The target was valyl-tRNA synthetase from Ectothiorhodospiraceae, and the sequence used may represent a single domain of it.

Target sequence: MKMSLDGADGTYRIQGYADGEIRINDVRYGQSLLVAPDTLITEWGPTSLEAVGRTDFKPVHELDPEVVLLGTGARQIFPSRELMLGMFESGIGLEVMDTASACRTYNVLMSEGRRVVAALIIDQGR

The binder was an antibody Fv, numbered here sequentially along each chain.

Starting design: VH: QVQLVQSGAEVKKPGASVKVSCKAFGYTFTDHLIHWVRQAPGQGLEWVGWIVPEIDSARYAQKFQGRVTMTRDTSISTAYMELSRLRSDDTAVYYCARNLNLPPLALDSWGQGTMVTVSS VL: DIQMTQSPSSVSASVGDRVTIACQASQYNPSSLNWYQQRPGKAPQLLIYAASNLQSGVPSRFSGSGSGTDFTLTINSLQPEDFATYYCQQWLVLPLTFGGGTKLEIK

This is the structural model for those sequences.
């Protein structure tokens, strides 16, 4: 599901990340998602890092971000060599970190008015 | 000990081609990308491209697209860069370098460099 | 392409000094930035990768910091062997791009 905030007055802010849930603008999400200041995609698809492919980043490319934060769950785990090469080929700048760190970094960058996308994986194994 | 050994200096005329070799020692050649970077005399560093030796796949900076070809021979752990239709502004030292890991795209071991001089 | 602007283009300093070298990216880059040292007549050598990680074998007087558009290489207690040119390099997006270099001269 893709949701967009109407008007320039509101942004998606991550209020918390705990217990396999991400709280965004008072709503809890238990599944992997893409969040940008004006756009939220809650049916992003990947349930683990291993399931992430290049086509999962097509919606990210359409948002034209300065940077993409990939939150890999409870720990920082780098994606496959093939995915990383493919992301460089497509021109998407990708920073990899654990999901908690990605949430905090997203809020800082969003508050600074930057074009950031957070691609947040909810690790099924916690 | 990781070591990259490059072929010797070349002097070429405009319009010619040059092929530089880079032989790898001390590691599994197919486990790491090989980058090519050049440095014109007195100037900074410019990325030319990379090759993924495991799958023989190369990627080039746009300004070299159509003039550069990167290849490898895994049986002798050697990478090659060929630059065609040479111009005087291609005069530079050409380095091969190994990628540390992926990520990062960091060049942790460099060859000694190959001077390519293009003059009429 | 991401442009990398280094400053200063050269700096003179004495043994024992603390020296900082700046690198500015034309686009936001959280930490995909490396630093290299190139001594005269030699190939570059990796010092710092991913903004702040010290490469194996590099003396601890070298450190990297920064994020976003502004990155810094710091040399604490400058030594005679640190006479070299220093380059930053971004790897957030292709093509890989280097700063113009900062030449460090020892007084």
């Amino acid at each position: 599901m893709k949701m967009s905030l109407d008007g320039a007055d509101g942004t998606y802010r991550i209020q918390g990340y705990a217990d396999g849930e991400i709280r965004i603008n008072d709503v809890r999400y238990g599944q992997s998602l893409l969040v940008a200041p004006d756009t939220l995609i809650t049916e992003w698809g990947p349930t683990s890092l291993e399931a992430v492919g290049r086509t999962d980043f097509k919606p990210v490319h359409e948002l034209d971000p300065e940077v993409v934060l990939l939150g890999t769950g409870a720990r920082q785990i780098f994606p496959s060599r093939e995915l990383m090469l493919g992301m460089f080929e497509s021109g998407i700048g990708l920073e990899v970190m654990d999901t908690a760190s990605a949430c905090r970094t997203y809020n800082v960058l969003m508050s600074e008015g930057r074009r950031v996308v957070a691609a947040l994986i909810i690790d099924q194994g916690r | 000990q990781v070591q990259l050994v490059q072929s010797g200096a070349e002097v070429k005329k405009p319009g010619a081609s040059v092929k530089v070799s880079c032989k790898a020692f001390g590691y599994t050649f197919t486990d790491h990308l090989i980058h090519w970077v050049r440095q014109a005399p007195g100037q900074g560093l410019e990325w030319v491209g990379w090759i993924v030796p495991e799958i023989d796949s190369a990627r080039y900076a746009q300004k070299f697209q159509g003039r550069v070809t990167m290849t490898r021979d895994t049986s002798i752990s050697t990478a090659y860069m060929e630059l065609s239709r040479l111009r005087s502004d291609d005069t530079a030292v050409y380095y091969c370098a190994r990628n540390l890991n992926l990520p990062p795209l960091a060049l942790d071991s460099w060859g000694q460099g190959t001077m390519v001089t293009v003059s009429s | 392409d991401i442009q990398m602007t280094q400053s200063p283009s050269s700096v003179s300093a004495s043994v024992g000094d603390r020296v900082t070298i700046a690198c500015q990216a034309s686009q936001y880059n959280p930490s995909s930035l490396n630093w290299y040292q190139q001594r005269p007549g030699k190939a570059p050598q990796l010092l710092i990768y991913a903004a702040s990680n010290l490469q194996s074998g590099v003396p601890s007087r070298f450190s990297g910091s920064g994020s976003g558009t502004d990155f810094t290489l710091t040399i604490n207690s400058l030594q005679p062997e640190d006479f070299a040119t220093y380059y930053c390099q971004q790897w957030l997006v292709l093509p890989l791009t280097f700063g113009g270099g900062t030449k460090l001269e020892i007084k």

The site combined helices, strands and loops. The target's helical Met84, Leu85 and Phe88, with Phe78 from a loop, formed a hydrophobic patch covered mostly by the heavy chain, which also made salt bridges to target Arg81 and Glu89. The light chain shared Phe88 and reached across target Val67 and Glu95, both in strands, to Leu109 and Arg114. Every structure and every gain, loss or tie described here was computed rather than measured.

## Round 1: light-chain Ser32 to Asn

Light-chain Ser32, in CDR-L1, was hydrogen-bonded to target Glu95 before it was changed to Asn. The variant underperformed the starting design in silico and was dropped. It could not be placed reliably on the target, so one can only suppose that the longer amide fitted poorly where a small hydroxyl had met the carboxylate.

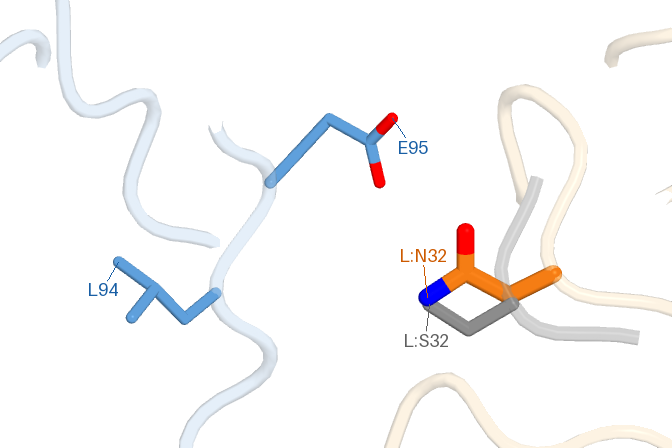
Light-chain Ser32 to Asn, with the old side chain in gray, the new one in orange, and target Leu94 and Glu95 in blue. Throughout, dashed lines are the polar contacts of just the one model drawn; the discussion ignores those that don't recur across predictions.

## Round 2: heavy-chain Glu54 to Lys

In CDR-H2, Lys replaced heavy-chain Glu54, which formed a salt bridge with target Arg81. This was predicted to weaken binding, and Glu stayed. The modelled complex was uncertain, but reversing the charge probably turned an attraction to Arg81 into a repulsion.

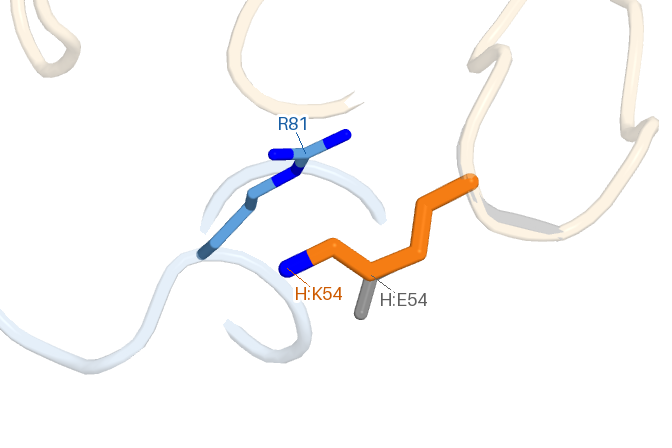
Heavy-chain Glu54 to Lys near target Arg81, with the variant laid onto the earlier design's pose.

## Round 3: heavy-chain Pro103 to Tyr

Heavy-chain Pro103, a CDR-H3 residue resting against target Phe78 and Met84, was changed to Tyr. The variant outperformed the start in silico and became the best design so far.

Tyr103 kept both contacts, reached target Val96 and hydrogen-bonded to its backbone. The larger ring probably filled the hydrophobic patch more fully, while the hydrogen bond anchored it to the strand.

The antibody also shifted on the target. Heavy-chain Asp31 gained a salt bridge to target Arg81, and heavy-chain Leu33 and Ile55 met target Phe88 and Glu89, respectively. Packing was lost between heavy-chain Trp50 and target Leu85, heavy-chain Arg59 and target Glu89, and light-chain Tyr28 and target Arg114.

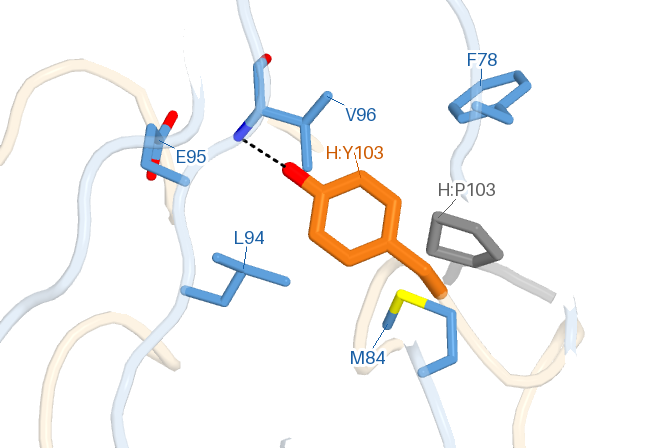
Heavy-chain Pro103 to Tyr, with target Phe78, Met84, Leu94, Glu95 and Val96.

## Round 4: light-chain Val93 to Thr

Light-chain Val93 in CDR-L3 only grazed target Glu66, Val67 and Arg114. With Thr in its place, the design was inferior by the score to the best design so far and was set aside. Thr made the same faint contacts, and heavy-chain Arg59 gained a hydrogen bond to the backbone of target Gly91. These contacts did not explain the decline.

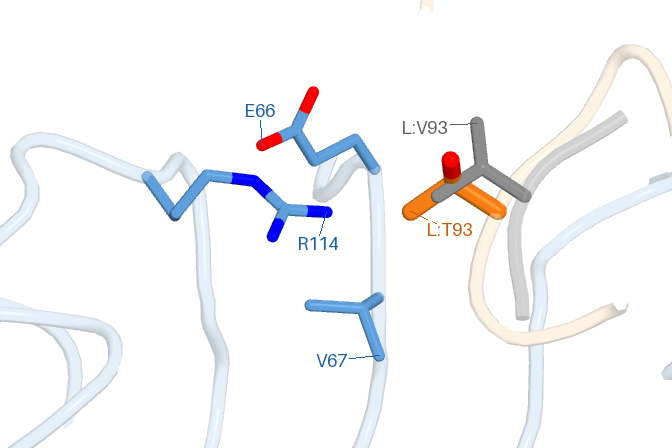
Light-chain Val93 to Thr, with target Glu66, Val67 and Arg114.

## Round 5: heavy-chain Tyr103 to Ala

Ala was substituted for heavy-chain Tyr103, which lay against target Phe78, Met84 and Val96 and bonded to the Val96 backbone. Binding was predicted to weaken sharply, so Tyr was retained. No dependable structure of the complex emerged. A methyl group presumably could replace neither the ring's broad surface nor its hydrogen bond.

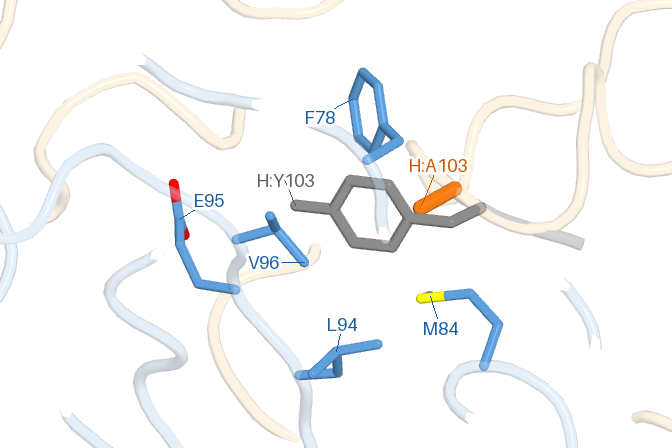
Heavy-chain Tyr103 to Ala, with target Phe78, Met84, Leu94, Glu95 and Val96.

## Round 6: heavy-chain Ile55 to Leu

Heavy-chain Ile55 in CDR-H2, which touched target Glu89, was exchanged for its isomer Leu. The two designs were about level in silico, and Ile stayed. Leu touched Glu89 as well, suggesting that this contact depended little on where the side chain branched.

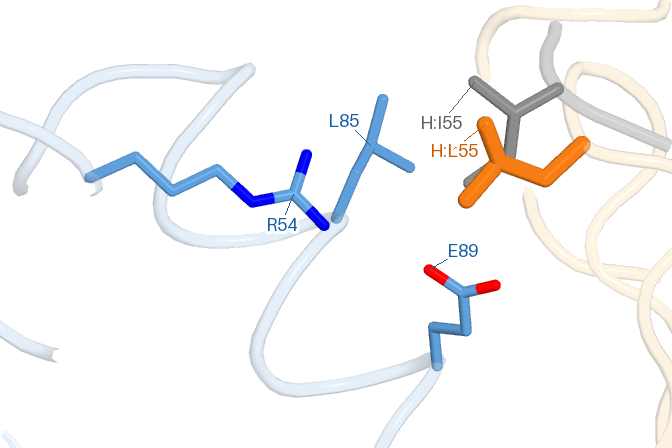
Heavy-chain Ile55 to Leu, with target Arg54, Leu85 and Glu89.

## Round 7: heavy-chain Leu33 to Tyr

In CDR-H1, heavy-chain Leu33 sat against the ring of target Phe88. The Tyr variant underperformed in silico by a wide margin and was discarded. Its position on the target was unresolved. One plausible reading is that the space beside Phe88 suited the shape of Leu and could not take a larger ring with a polar tip.

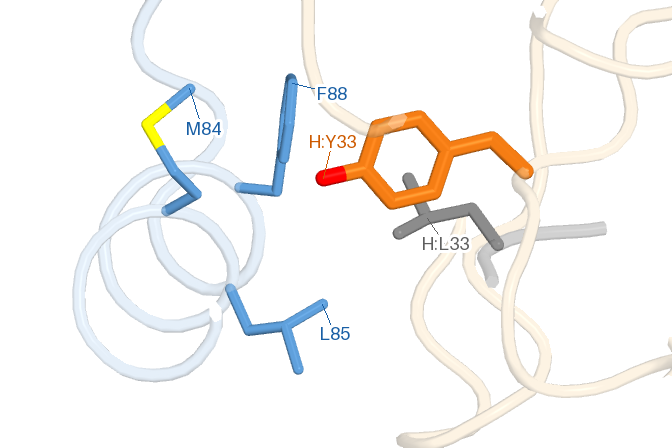
Heavy-chain Leu33 to Tyr, with target Met84, Leu85 and Phe88.

## Round 8: heavy-chain Leu33 to Val

The same heavy-chain Leu33, still in contact with target Phe88, was next changed to Val. This substitution was predicted to weaken binding and was not kept. Val still reached Phe88, but being shorter it may have packed less snugly. Together with the Tyr result, this pointed to a preference for a medium-sized hydrophobic side chain.

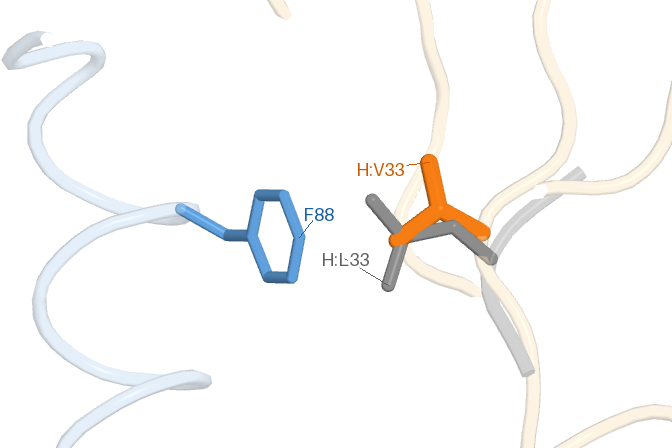
Heavy-chain Leu33 to Val beside target Phe88.

## Round 9: light-chain Tyr28 to Leu

In the best design so far, light-chain Tyr28 of CDR-L1 leaned on Val108 in a target helix. Replacing it with Leu gave a design that was inferior by the score, and Tyr remained. Leu had no consistent contact with the target, so hydrophobicity was apparently insufficient without the reach and flat face of the ring.

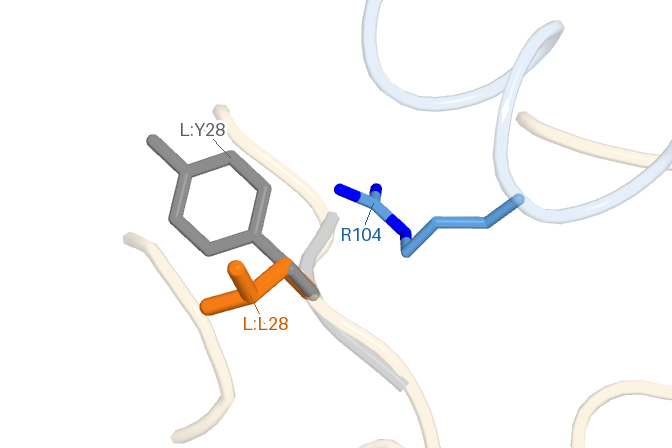
Light-chain Tyr28 to Leu near target Arg104, with the old binder laid onto the new pose.

## Round 10: heavy-chain Tyr103 to Val

Val was tried in place of heavy-chain Tyr103, with its contacts to target Phe78, Met84 and Val96 and its bond to the Val96 backbone. The variant was far inferior by the score and was rejected. Its binding geometry could not be modelled with confidence. Like Pro and Ala, Val is short and lacks a hydroxyl, which may be why all three fell behind Tyr.

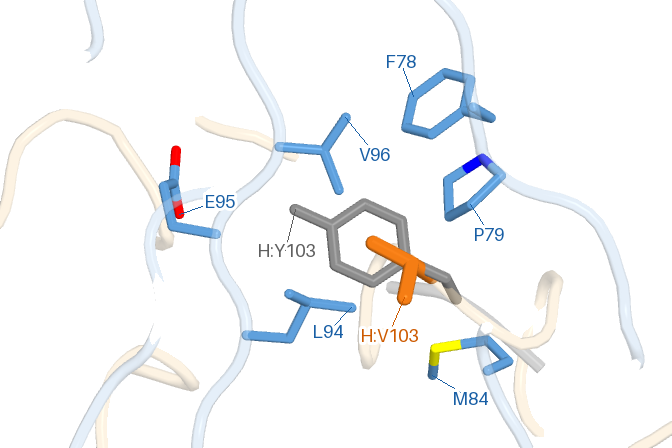
Heavy-chain Tyr103 to Val, with target Phe78, Pro79, Met84, Leu94, Glu95 and Val96.

## Round 11: light-chain Tyr28 to Lys

Light-chain Tyr28, the neighbour of target Val108, was changed to Lys. The substitution was predicted to weaken binding greatly, leaving the best design so far unchanged. There was no trustworthy arrangement from which to read new contacts. A flexible, charged side chain was probably a poor substitute for an aromatic ring against nonpolar Val108.

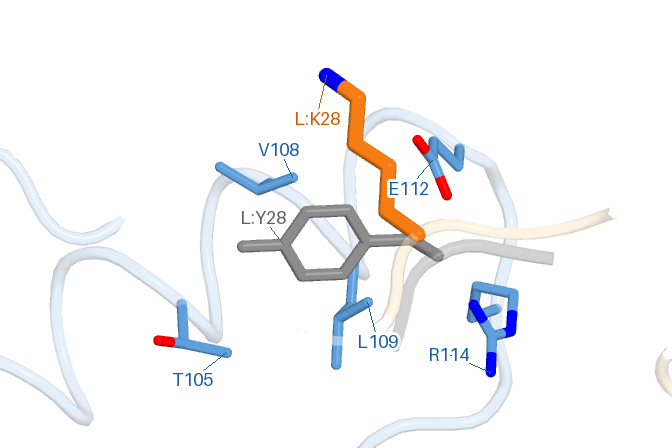
Light-chain Tyr28 to Lys, with target Thr105, Val108, Leu109, Glu112 and Arg114.

## Round 12: heavy-chain Leu102 to Gln

Heavy-chain Leu102 in CDR-H3 nestled among target Arg81, Met84, Leu85 and Phe88. With Gln there, the design underperformed in silico, and Leu was kept.

Gln merely brushed Met84. Target Arg81 also lost its hydrogen bond with the backbone of heavy-chain Thr30 and its salt bridge with heavy-chain Asp31. The polar amide likely sat poorly on this largely hydrophobic surface, and the looser packing may have unsettled the nearby polar contacts.

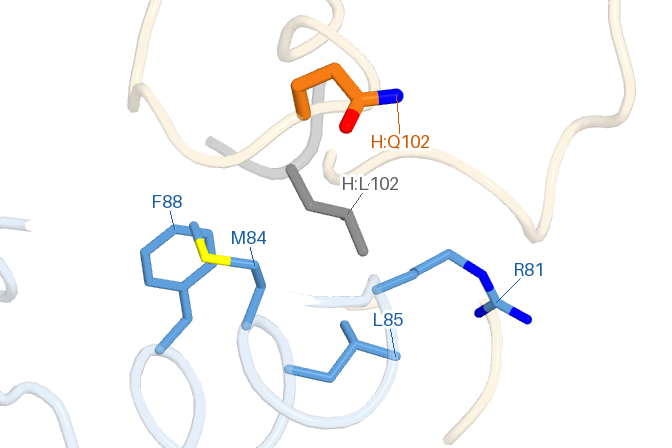
Heavy-chain Leu102 to Gln, with target Arg81, Met84, Leu85 and Phe88.

## Round 13: light-chain Ser31 to Arg

Arg replaced light-chain Ser31, a CDR-L1 residue hydrogen-bonded to target Glu95. Predicted binding was essentially unchanged, so Ser stayed. Arg bonded to Glu95 through its backbone and formed no salt bridge. Placing an opposite charge nearby seemed to add little when the charged groups did not pair.

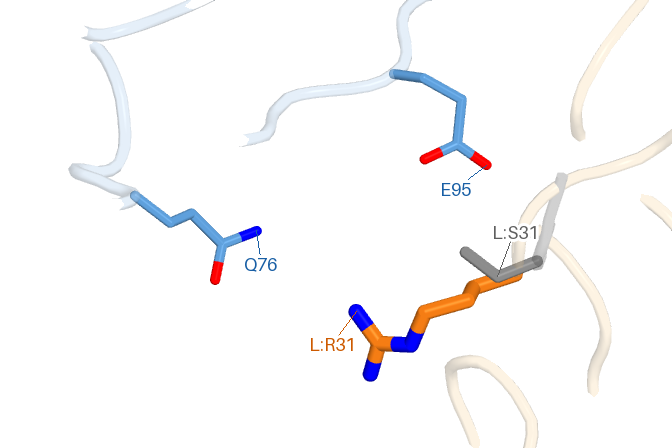
Light-chain Ser31 to Arg, with target Gln76 and Glu95.

## Round 14: light-chain Pro30 to Ile

Light-chain Pro30 in CDR-L1, then touching target Glu95 and Thr105, was changed to Ile. The variant was superior by the score and became the best design so far, carrying heavy-chain Tyr103 with it.

Ile kept the same partners, while target Glu95 gained a hydrogen bond from heavy-chain Tyr103 and packing from light-chain Trp91. Removing proline's backbone constraint while keeping a nonpolar side chain may have let both chains settle more closely around Glu95.

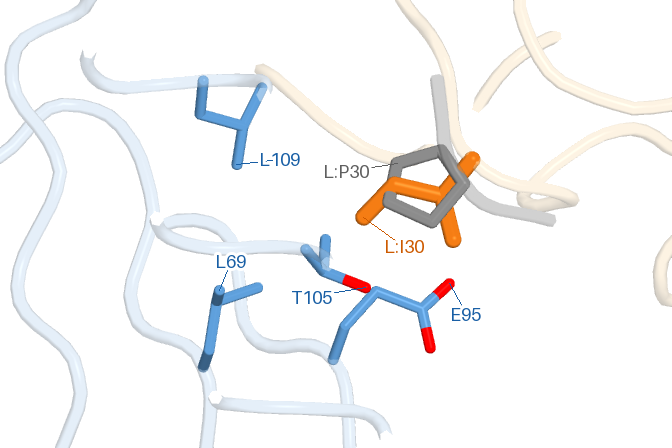
Light-chain Pro30 to Ile, with target Leu69, Glu95, Thr105 and Leu109.

## Round 15: light-chain Asn29 to Ile

The adjacent light-chain Asn29 had no persistent contact with the target. Substituting Ile was predicted to strengthen binding substantially, and this variant became the best design so far.

Ile29 made no lasting contact either, and heavy-chain Tyr103 stopped packing against target Val96, so the contacts did not account for the gain. Ile may have favored a CDR-L1 shape that presented its neighbours better, although this was conjecture.

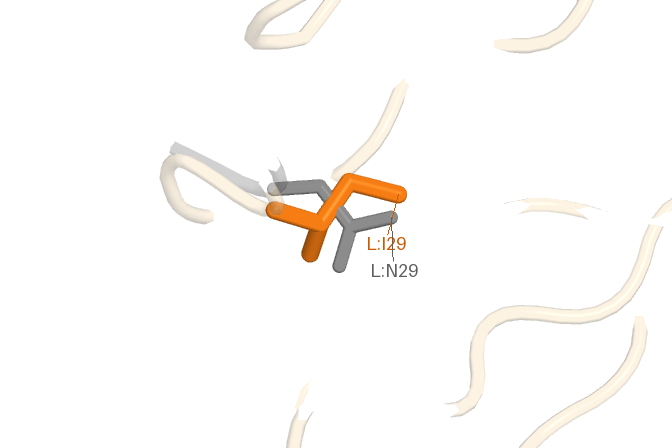
Light-chain Asn29 to Ile, with no target residue close enough to be drawn.

## Round 16: heavy-chain Leu105 to Trp

Heavy-chain Leu105, a CDR-H3 residue pressed against target Phe88, was replaced by Trp. The design underperformed heavily in silico and was dropped. Trp kept the Phe88 contact and added one to target Gly93, so the loss was not evident from contacts alone. The bulky indole may have crowded the residues around Phe88.

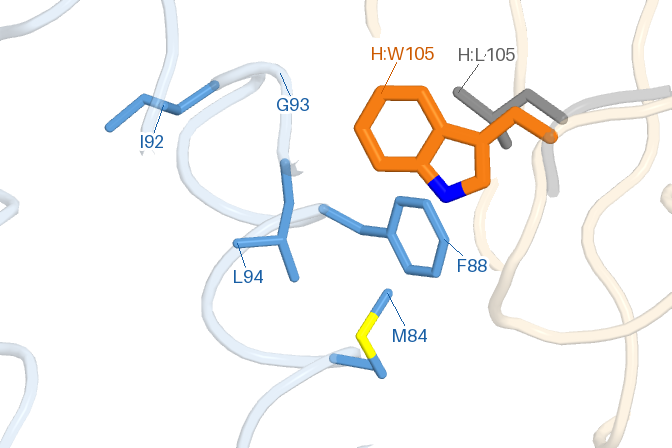
Heavy-chain Leu105 to Trp, with target Met84, Phe88, Ile92, Gly93 and Leu94.

## Round 17: light-chain Tyr28 to Arg

By this stage, light-chain Tyr28 covered target Val108 and Leu109, and its backbone hydrogen-bonded to target Glu112 and Arg114. The Arg variant proved far inferior by the score, and Tyr was retained.

Arg kept the Val108 contact and the bond to Arg114. It lay against Glu112 and formed a salt bridge with it, but lost Leu109 and the backbone bond to Glu112. Elsewhere, heavy-chain Arg59 traded its contacts with target Glu89 and Ser90 for a bond to the target Gly91 backbone, while heavy-chain Val52 and Tyr103 gained packing with target Phe88 and Val96, respectively. Considering Leu and Lys too, the likely need was an aromatic face on this helix, for which a salt bridge did not compensate.

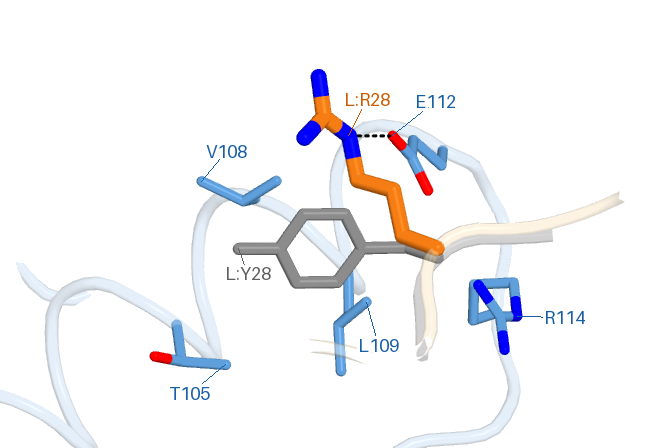
Light-chain Tyr28 to Arg, with target Thr105, Val108, Leu109, Glu112 and Arg114.

## The resulting design

The best design overall came from round 15 and carried heavy-chain Pro103 to Tyr, light-chain Pro30 to Ile and light-chain Asn29 to Ile. It far outperformed the start in silico, and its interface was predicted with confidence.

Final design: VH: QVQLVQSGAEVKKPGASVKVSCKAFGYTFTDHLIHWVRQAPGQGLEWVGWIVPEIDSARYAQKFQGRVTMTRDTSISTAYMELSRLRSDDTAVYYCARNLNLYPLALDSWGQGTMVTVSS VL: DIQMTQSPSSVSASVGDRVTIACQASQYIISSLNWYQQRPGKAPQLLIYAASNLQSGVPSRFSGSGSGTDFTLTINSLQPEDFATYYCQQWLVLPLTFGGGTKLEIK

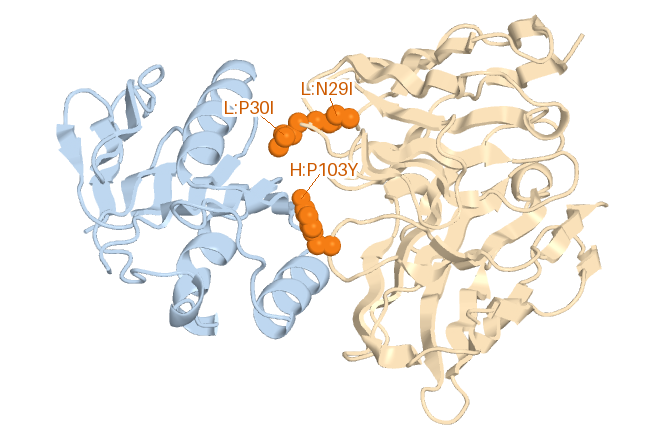
The whole final complex, with the target in pale blue, the binder in pale orange and the side chains that differ from the start as orange spheres.

## What the predictions favored

On the target's hydrophobic patch, the predictions favored Tyr at heavy-chain position 103, where it finally touched target Phe78 and Met84 and hydrogen-bonded to target Glu95. Pro, Ala and Val were all poorer there. Around target Phe88, Leu was preferred at heavy-chain positions 33, 102 and 105. The choices to avoid were large aromatics at 33 and 105, the shorter Val at 33 and polar Gln at 102.

At the charged residues, they favored acidic heavy-chain Glu54 over Lys opposite target Arg81, and small light-chain Ser32 over Asn at target Glu95. Heavy-chain position 55 tolerated Leu and light-chain position 31 tolerated Arg, neither with a clear benefit.

Along the light chain, they favored aromatic Tyr28 against target Val108 and Leu109, with Leu and especially Lys or Arg to be avoided. Nonpolar Val was preferred to Thr at light-chain position 93. Ile was favored at light-chain position 30, against target Glu95 and Thr105, and at position 29, where the large predicted gain probably arose indirectly through the loop.